An arginine on one of the target's helices stood at the heart of this binding site, with a glutamine one turn along and two phenylalanines nearby. The target was a PadR family transcriptional regulator from Faecalibacterium prausnitzii, and the binder was a 118-residue nanobody. All structures and binding outcomes here were predicted by computer, with no experiment behind them.

Target sequence: MGVSENLKRGVTEIVLLALLSQQDMYGYEMAQAMRERSHEKFTLLETSMYPTLYRLQDNGYISAREELVGKRRKRTYYHLEPAGRAYFQKIFAEYMTVQQGVQEILTSCQEEVTDIEP

Starting nanobody: QVKLEESGGGLVQAGGSLRLSCAASGSTSSVLSYGWFRQAPGKEREFVADILAVIDLPYYADSVKGRFTIYRDNYKNTVYLQMNSLKPEDTAVYYCNALDRTTLENYWGQGTQVTVSS

The predicted pose of the binder on its target:
Amino acid sequence: MGVSENLKRGVTEIVLLALLSQQDMYGYEMAQAMRERSHEKFTLLETSMYPTLYRLQDNGYISAREELVGKRRKRTYYHLEPAGRAYFQKIFAEYMTVQQGVQEILTSCQEEVTDIEP
Amino acid sequence: QVKLEESGGGLVQAGGSLRLSCAASGSTSSVLSYGWFRQAPGKEREFVADILAVIDLPYYADSVKGRFTIYRDNYKNTVYLQMNSLKPEDTAVYYCNALDRTTLENYWGQGTQVTVSS
């Protein structure tokens, strides 16, 4: 668990909500999109996504519907709700702020090393 | 402060098209997203579409998806709403909206009337 799980959860929400802002998707489809569009840099097993999807649904950020595919197969499609769009905008803005802040700190550390004279 | 001025509203027959424009001025570098809302007589203001300013990621209400397109002209800080296949139900005052990145407060334009006759 620990810190890496918390960081992954925050980033996972951003990616899932961005995908759903474009179209309704089911779990496998979202996992494939993550992998393909990130060029293998952001991958999650489908089963690892469902706790996040359930929380987003419980909060009213997304909704789910079942569709019959073929004769007997069911798929659960997720849909982005207006509250979910607002939440996505908020966490995306927070992510950009954190990402920029971290980058500035890391750059400043490199500059301090570079400024050290022999 | 962001200032928003809508234009492009008017009267059109069902099945027709209109393009709304929203010219943004002032502190536009702090805008997270631009959007369109609409309000018909006797109804609450409802979300139509928005677009994230940083990455131009659009999102649409279900009632307009596939018929309306939101996009930006980066050079002029202008947001457009292309409305195709208009229906009488689309008749409303359309408001441009901007969401501030840091305060998460909304700025609104004055509105432009769209009337779709059968």

Residues are numbered sequentially along each chain, without an antibody numbering scheme. Every mutation was made in the nanobody and compared with the reference, meaning the best design up to that step.

## Step 1: L57F, P58Y, L99F, L104I

In silico, affinity declined with L57F, P58Y, L99F and L104I together. In CDR2, L57 had rested against the target's A18, Q22 and F88, and P58 had made a backbone hydrogen bond to Q22. In CDR3, L99 and L104 had touched the target's Q89 and K90. The variant could not be placed reliably, and no single mutation could be blamed.

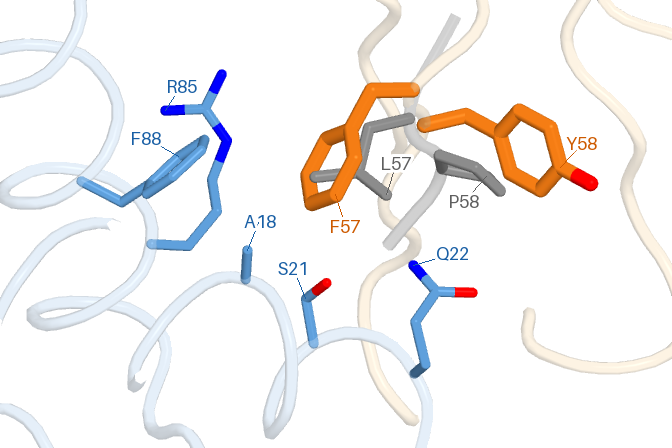
L57F and P58Y near the target's A18, S21, Q22, R85 and F88, with old side chains gray, new ones orange and target residues blue. Here and below, any dashes link polar atoms that lie close in one sampled model; a bond that most other predictions lack is treated as absent in the text.

## Step 2: Y59R

With Y59R, the predicted interaction suffered badly. This CDR2 tyrosine had lain against the target's S21, L80 and R85 and hydrogen-bonded to the L80 backbone. Arginine left no dependable model of the complex, perhaps because it removed the ring and brought a positive charge close to R85.

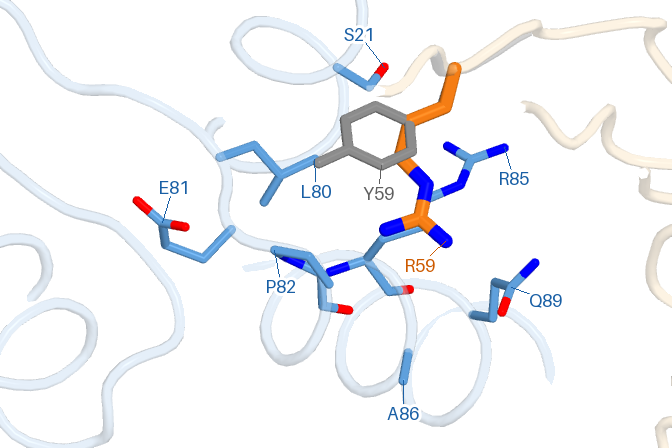
Y59R, laid onto the earlier design's pose, near the target's S21, L80, R85 and their neighbours.

## Step 3: R101K

R101K was predicted to leave binding about unchanged. The CDR3 arginine had leaned on the target's M96, whereas lysine only grazed A93. The binder also lost Y59's hydrogen bond and L99's contact with the target's Q89, apparently at little cost. The reference stayed.

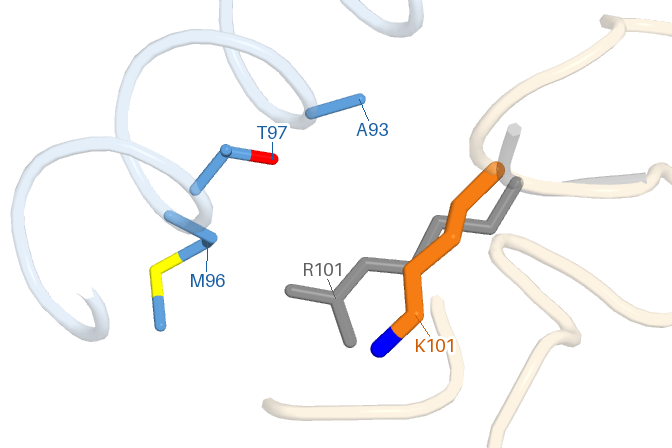
R101K with the target's A93, M96 and T97.

## Step 4: P58T

Put simply, P58T made the binder hold more tightly in the model. Proline and threonine made the same backbone hydrogen bond to the target's Q22, so the contacts did not explain the gain. This variant became the reference.

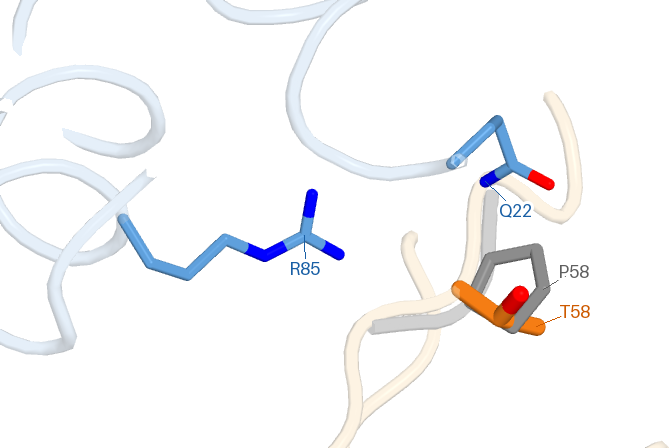
P58T with the target's Q22 and R85.

## Step 5: D50V

D50V was predicted to disfavor complex formation strongly. The CDR2 aspartate had formed a salt bridge with the target's R85 and a hydrogen bond with Q89. Valine's side chain could do neither, and no credible complex emerged, suggesting that this polar pairing anchored the binder.

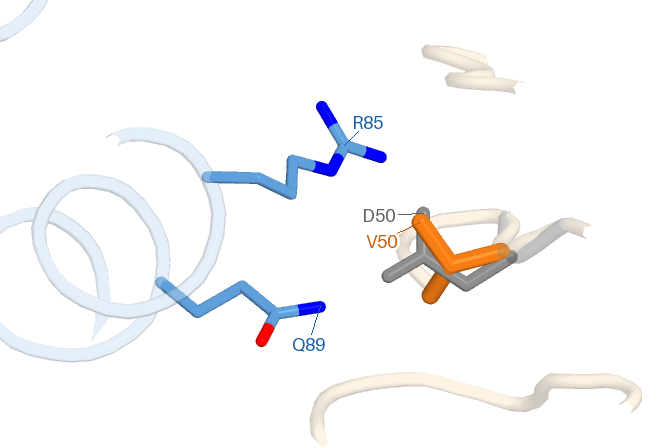
D50V, laid onto the earlier design's pose, with the target's R85 and Q89.

## Step 6: L52I

Computed affinity improved with L52I. The CDR2 leucine had sat against the target's F88 and F92. Isoleucine kept both and added R85, while the binder's L32 gained contact with F92. Branching closer to the backbone probably gave a snugger fit with the same nonpolar chemistry. The mutation was carried forward.

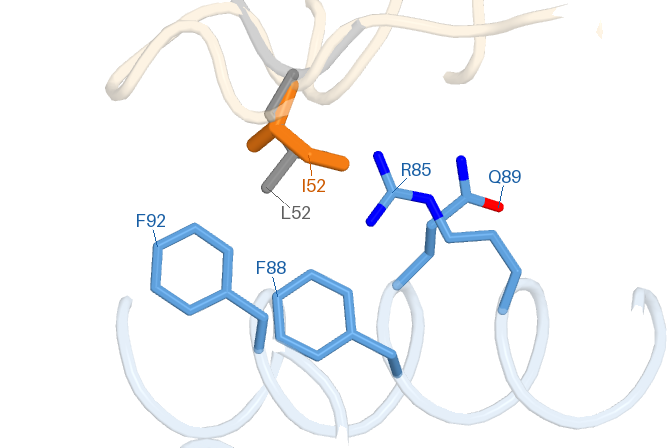
L52I with the target's R85, F88, Q89 and F92.

## Step 7: L57F

L57F alone weakened the modelled interaction greatly. Leucine had nestled against the target's A18, S21 and F88, with a backbone hydrogen bond to R85. Phenylalanine kept those side-chain contacts and added Q22, but lost the hydrogen bond. The binder's I52 also lost the target's R85, and Y59 lost P82. The ring seemed too bulky to let the loop settle.

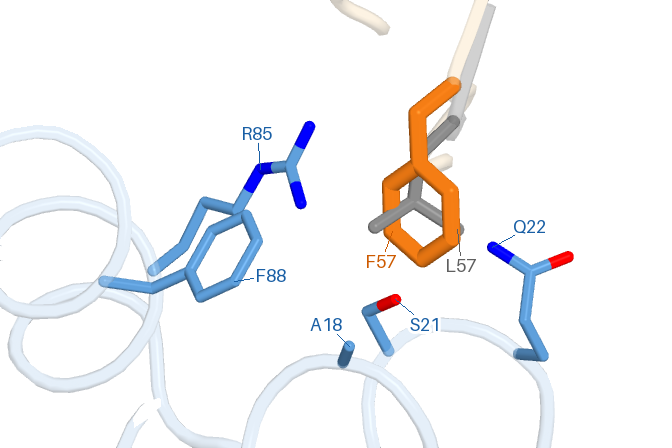
L57F with the target's A18, S21, Q22, R85 and F88.

## Step 8: D100H

D100H was expected to give much the same binder as the reference. Neither residue at this CDR3 position kept in steady touch with the target, which probably explained why removing the charge mattered so little. The mutation was not kept.

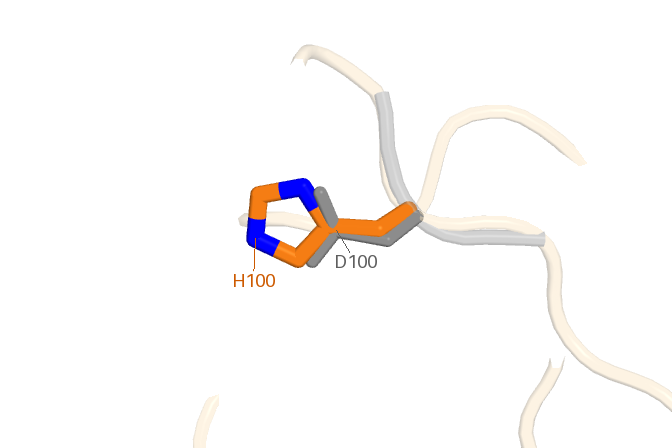
D100H, with no target residue close enough to draw.

## Step 9: L32H

L32H loosened the predicted grip sharply. This CDR1 leucine had covered the target's Q89 and F92, whereas the histidine variant found no reliable placement. A flat, polar ring probably suited this surface less well than leucine's shape and nonpolar character.

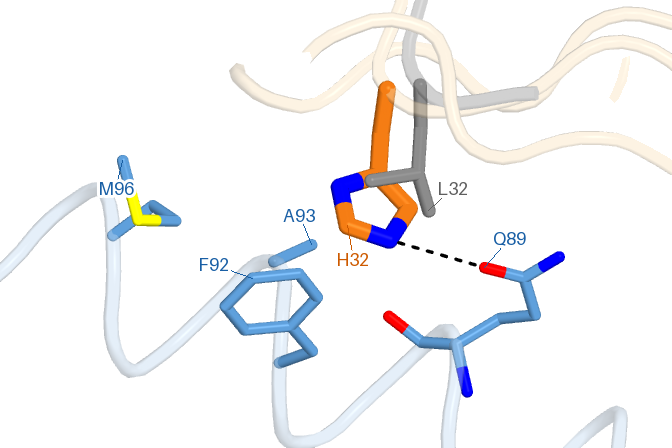
L32H with the target's Q89, F92, A93 and M96.

## Step 10: T28I, A53V, D56N, L99K

Together, T28I, A53V, D56N and L99K likely favored complex formation. Binder positions 28, 53 and 56 made no lasting target contact before or after, and K99 lay against the target's Q89 as leucine had. The target's F92 gained the binder's V54 as a partner and lost L32. No one mutation could be credited, and all four entered the reference.

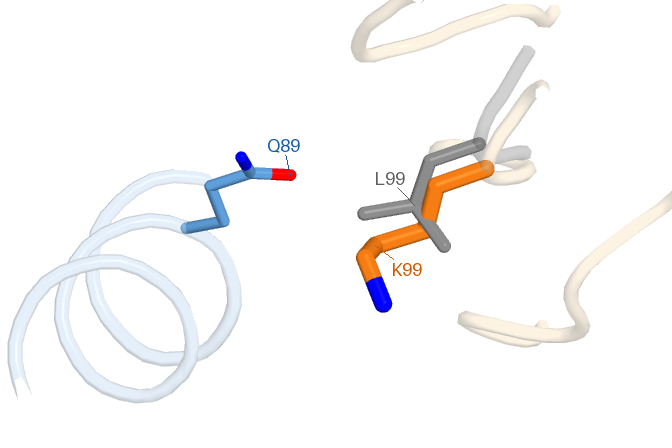
L99K with the target's Q89.

## Step 11: T58P

With the reversion T58P, calculated affinity was on par with the reference. Both residues now merely brushed the target's S21 and R85. Threonine's earlier advantage therefore seemed to depend on the surrounding sequence, though T58 was retained.

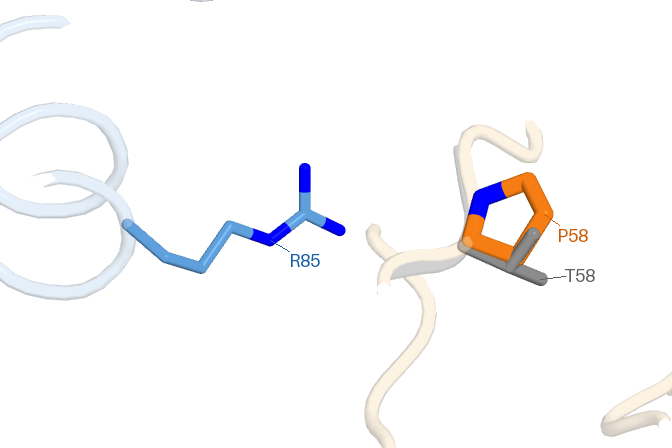
T58P with the target's R85.

## Step 12: L57Y

L57Y dealt the predicted interaction a heavy blow. Leucine had fitted among the target's A18, S21, Q22 and F88 while its backbone bonded to R85. Tyrosine yielded no trustworthy complex. As with phenylalanine, the likely trouble was an aromatic ring in a space suited to leucine.

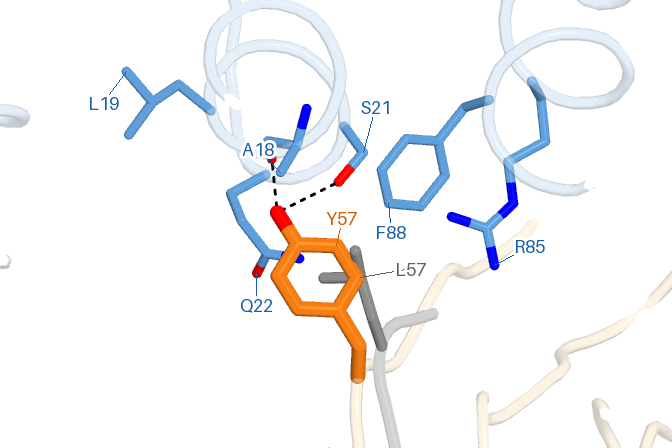
L57Y with the target's A18, S21, Q22, R85, F88 and nearby L19.

## Step 13: L32I

L32I was predicted to make a poorer binder. Leucine had touched the target's Q89 and A93, while isoleucine shifted along the helix to F92, A93 and M96. The binder's K99 gained a hydrogen bond to Q89 and its R101 reached A93, but its V54 lost F92. New contacts did not ensure improvement, and shape appeared to matter here as well as hydrophobicity.

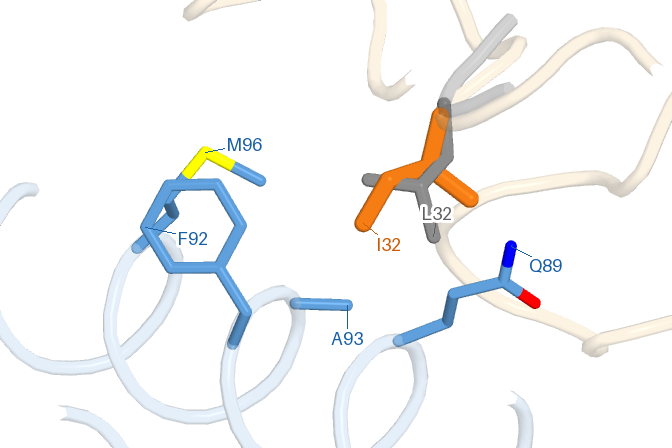
L32I with the target's Q89, F92, A93 and M96.

## Step 14: I52D

I52D made the modelled binder cling far less tightly. Isoleucine had been seated among the target's R85, F88, Q89 and F92, and aspartate left the binding geometry uncertain. Even with R85 nearby, burying a carboxylate against two phenylalanines was probably too costly.

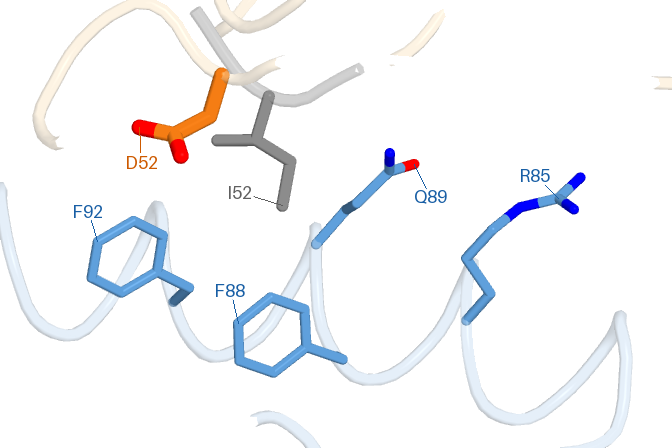
I52D with the target's R85, F88, Q89 and F92.

## Step 15: L32R, D50E, I55L, T58E

L32R, D50E, I55L and T58E together were computed to hinder complex formation severely. The set altered the binder's contacts with the target's Q89 and A93 (L32), R85 and Q89 (D50), and F92 (I55), along with T58's glancing ones. No convincing complex remained. Arginine in place of the nonpolar L32 and a longer acid at 50 were both plausible causes, but neither was isolated.

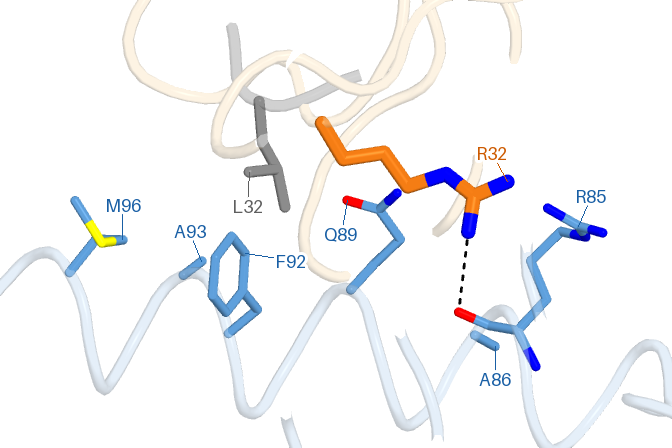
L32R with the target's Q89, F92, A93, M96 and their neighbours.

## Step 16: V54R

Predicted affinity fell with V54R. The CDR2 valine had rested on the target's F92, whereas arginine lay against M96 instead. A long, charged side chain was probably a poor match for this nonpolar patch.

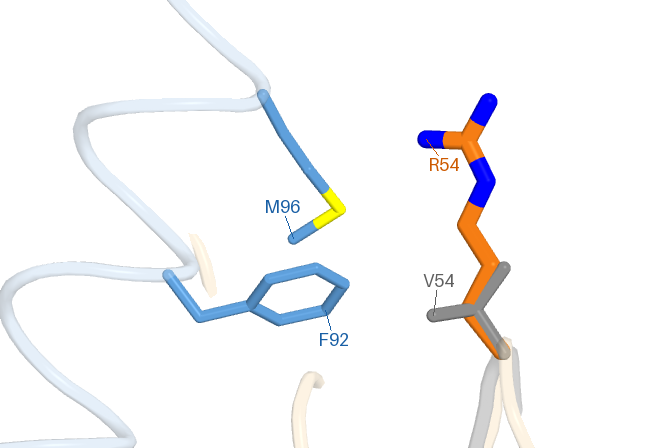
V54R with the target's F92 and M96.

## Step 17: Y59Q

Under Y59Q, the computed interaction deteriorated greatly. Tyrosine had hydrogen-bonded to the backbone of the target's L80 and E81 and pressed against L80, P82 and R85. Glutamine touched only S21 and R85. The binder's D50 and I52 also lost packing against R85, and I52 against Q89, although its F47 reached R85 and its V54 reached M96. Like arginine, glutamine apparently could not replace a broad ring with a well-placed hydroxyl.

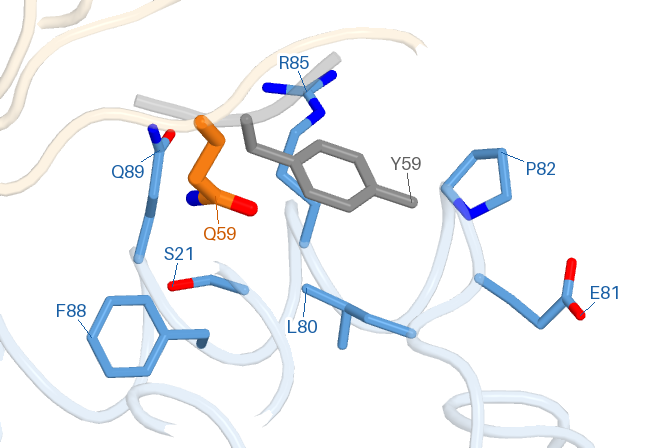
Y59Q with the target's S21, L80, E81, P82, R85 and their neighbours.

## Step 18: V54L

V54L left predicted binding roughly where it was. Valine's contact with the target's F92 gave way to light touches on F92 and M96. Staying nonpolar seemed sufficient, and the extra length earned nothing. V54 remained.

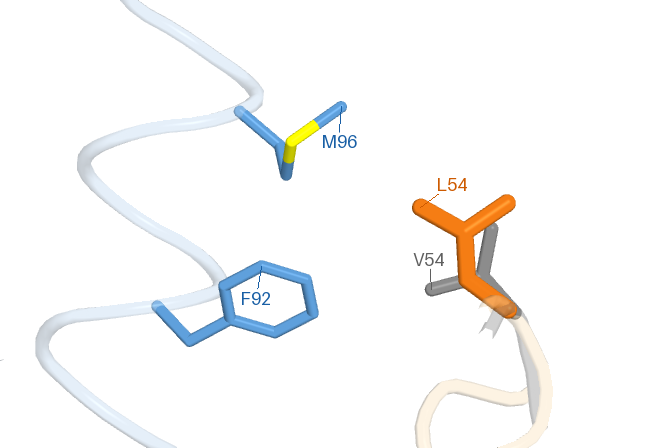
V54L with the target's F92 and M96.

## Step 19: D50E, L57P, T58L, L104N

With D50E, L57P, T58L and L104N, the binder was expected to attach far more weakly. The set changed both residues that bonded to the target's R85, D50 and L57, as well as the lightly engaged T58 and the L104 that touched the target's K90. The complex could not be modelled with confidence. Proline lacks a backbone NH and could have disturbed the loop, but the individual effects stayed unresolved.

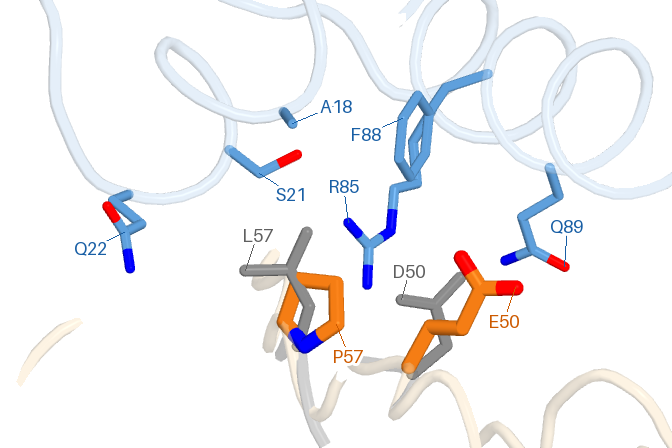
L57P and D50E, laid onto the earlier design's pose, with the target's A18, S21, Q22, R85, F88 and Q89.

## What the target wanted

The best design was the reference from step 10, carrying T28I, L52I, A53V, D56N, P58T and L99K. Its interface was modelled confidently, and its predicted binding was far better than the start's.

Final nanobody: QVKLEESGGGLVQAGGSLRLSCAASGSISSVLSYGWFRQAPGKEREFVADIIVVINLTYYADSVKGRFTIYRDNYKNTVYLQMNSLKPEDTAVYYCNAKDRTTLENYWGQGTQVTVSS

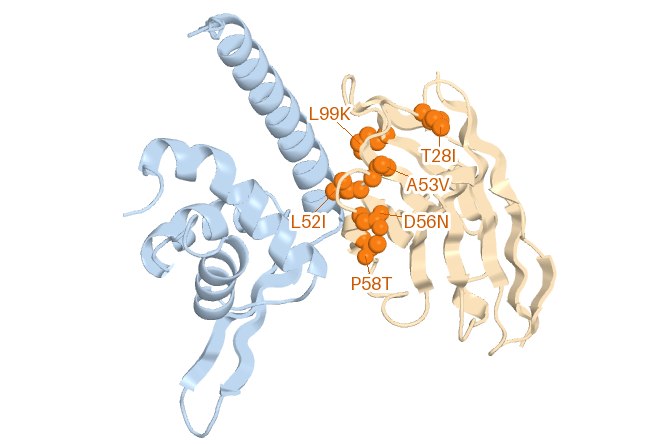
The final complex, with the target pale blue, the binder pale orange and side chains differing from the start as orange spheres.

The predictions favored an interface carried mainly by CDR2 around the target's R85. They favored aspartate at binder position 50, pairing with R85 and Q89, and isoleucine at 52, against F88 and F92. Leucine suited 57, beside the target's A18 and F88, and tyrosine suited 59, reaching the L80 and E81 backbone. In CDR1, leucine was preferred at 32, over the target's Q89 and A93, with S33 hydrogen-bonding to Q89.

Binder position 54 accepted valine or leucine, while 58, 100 and 101 tolerated the single swaps tried. The predictions argued against aromatic rings at 57, charge at 52 or 54, and losing the acid at 50 or the tyrosine at 59. Even a close relative of leucine was disfavored at 32, so this surface appeared to select for shape as well as chemistry.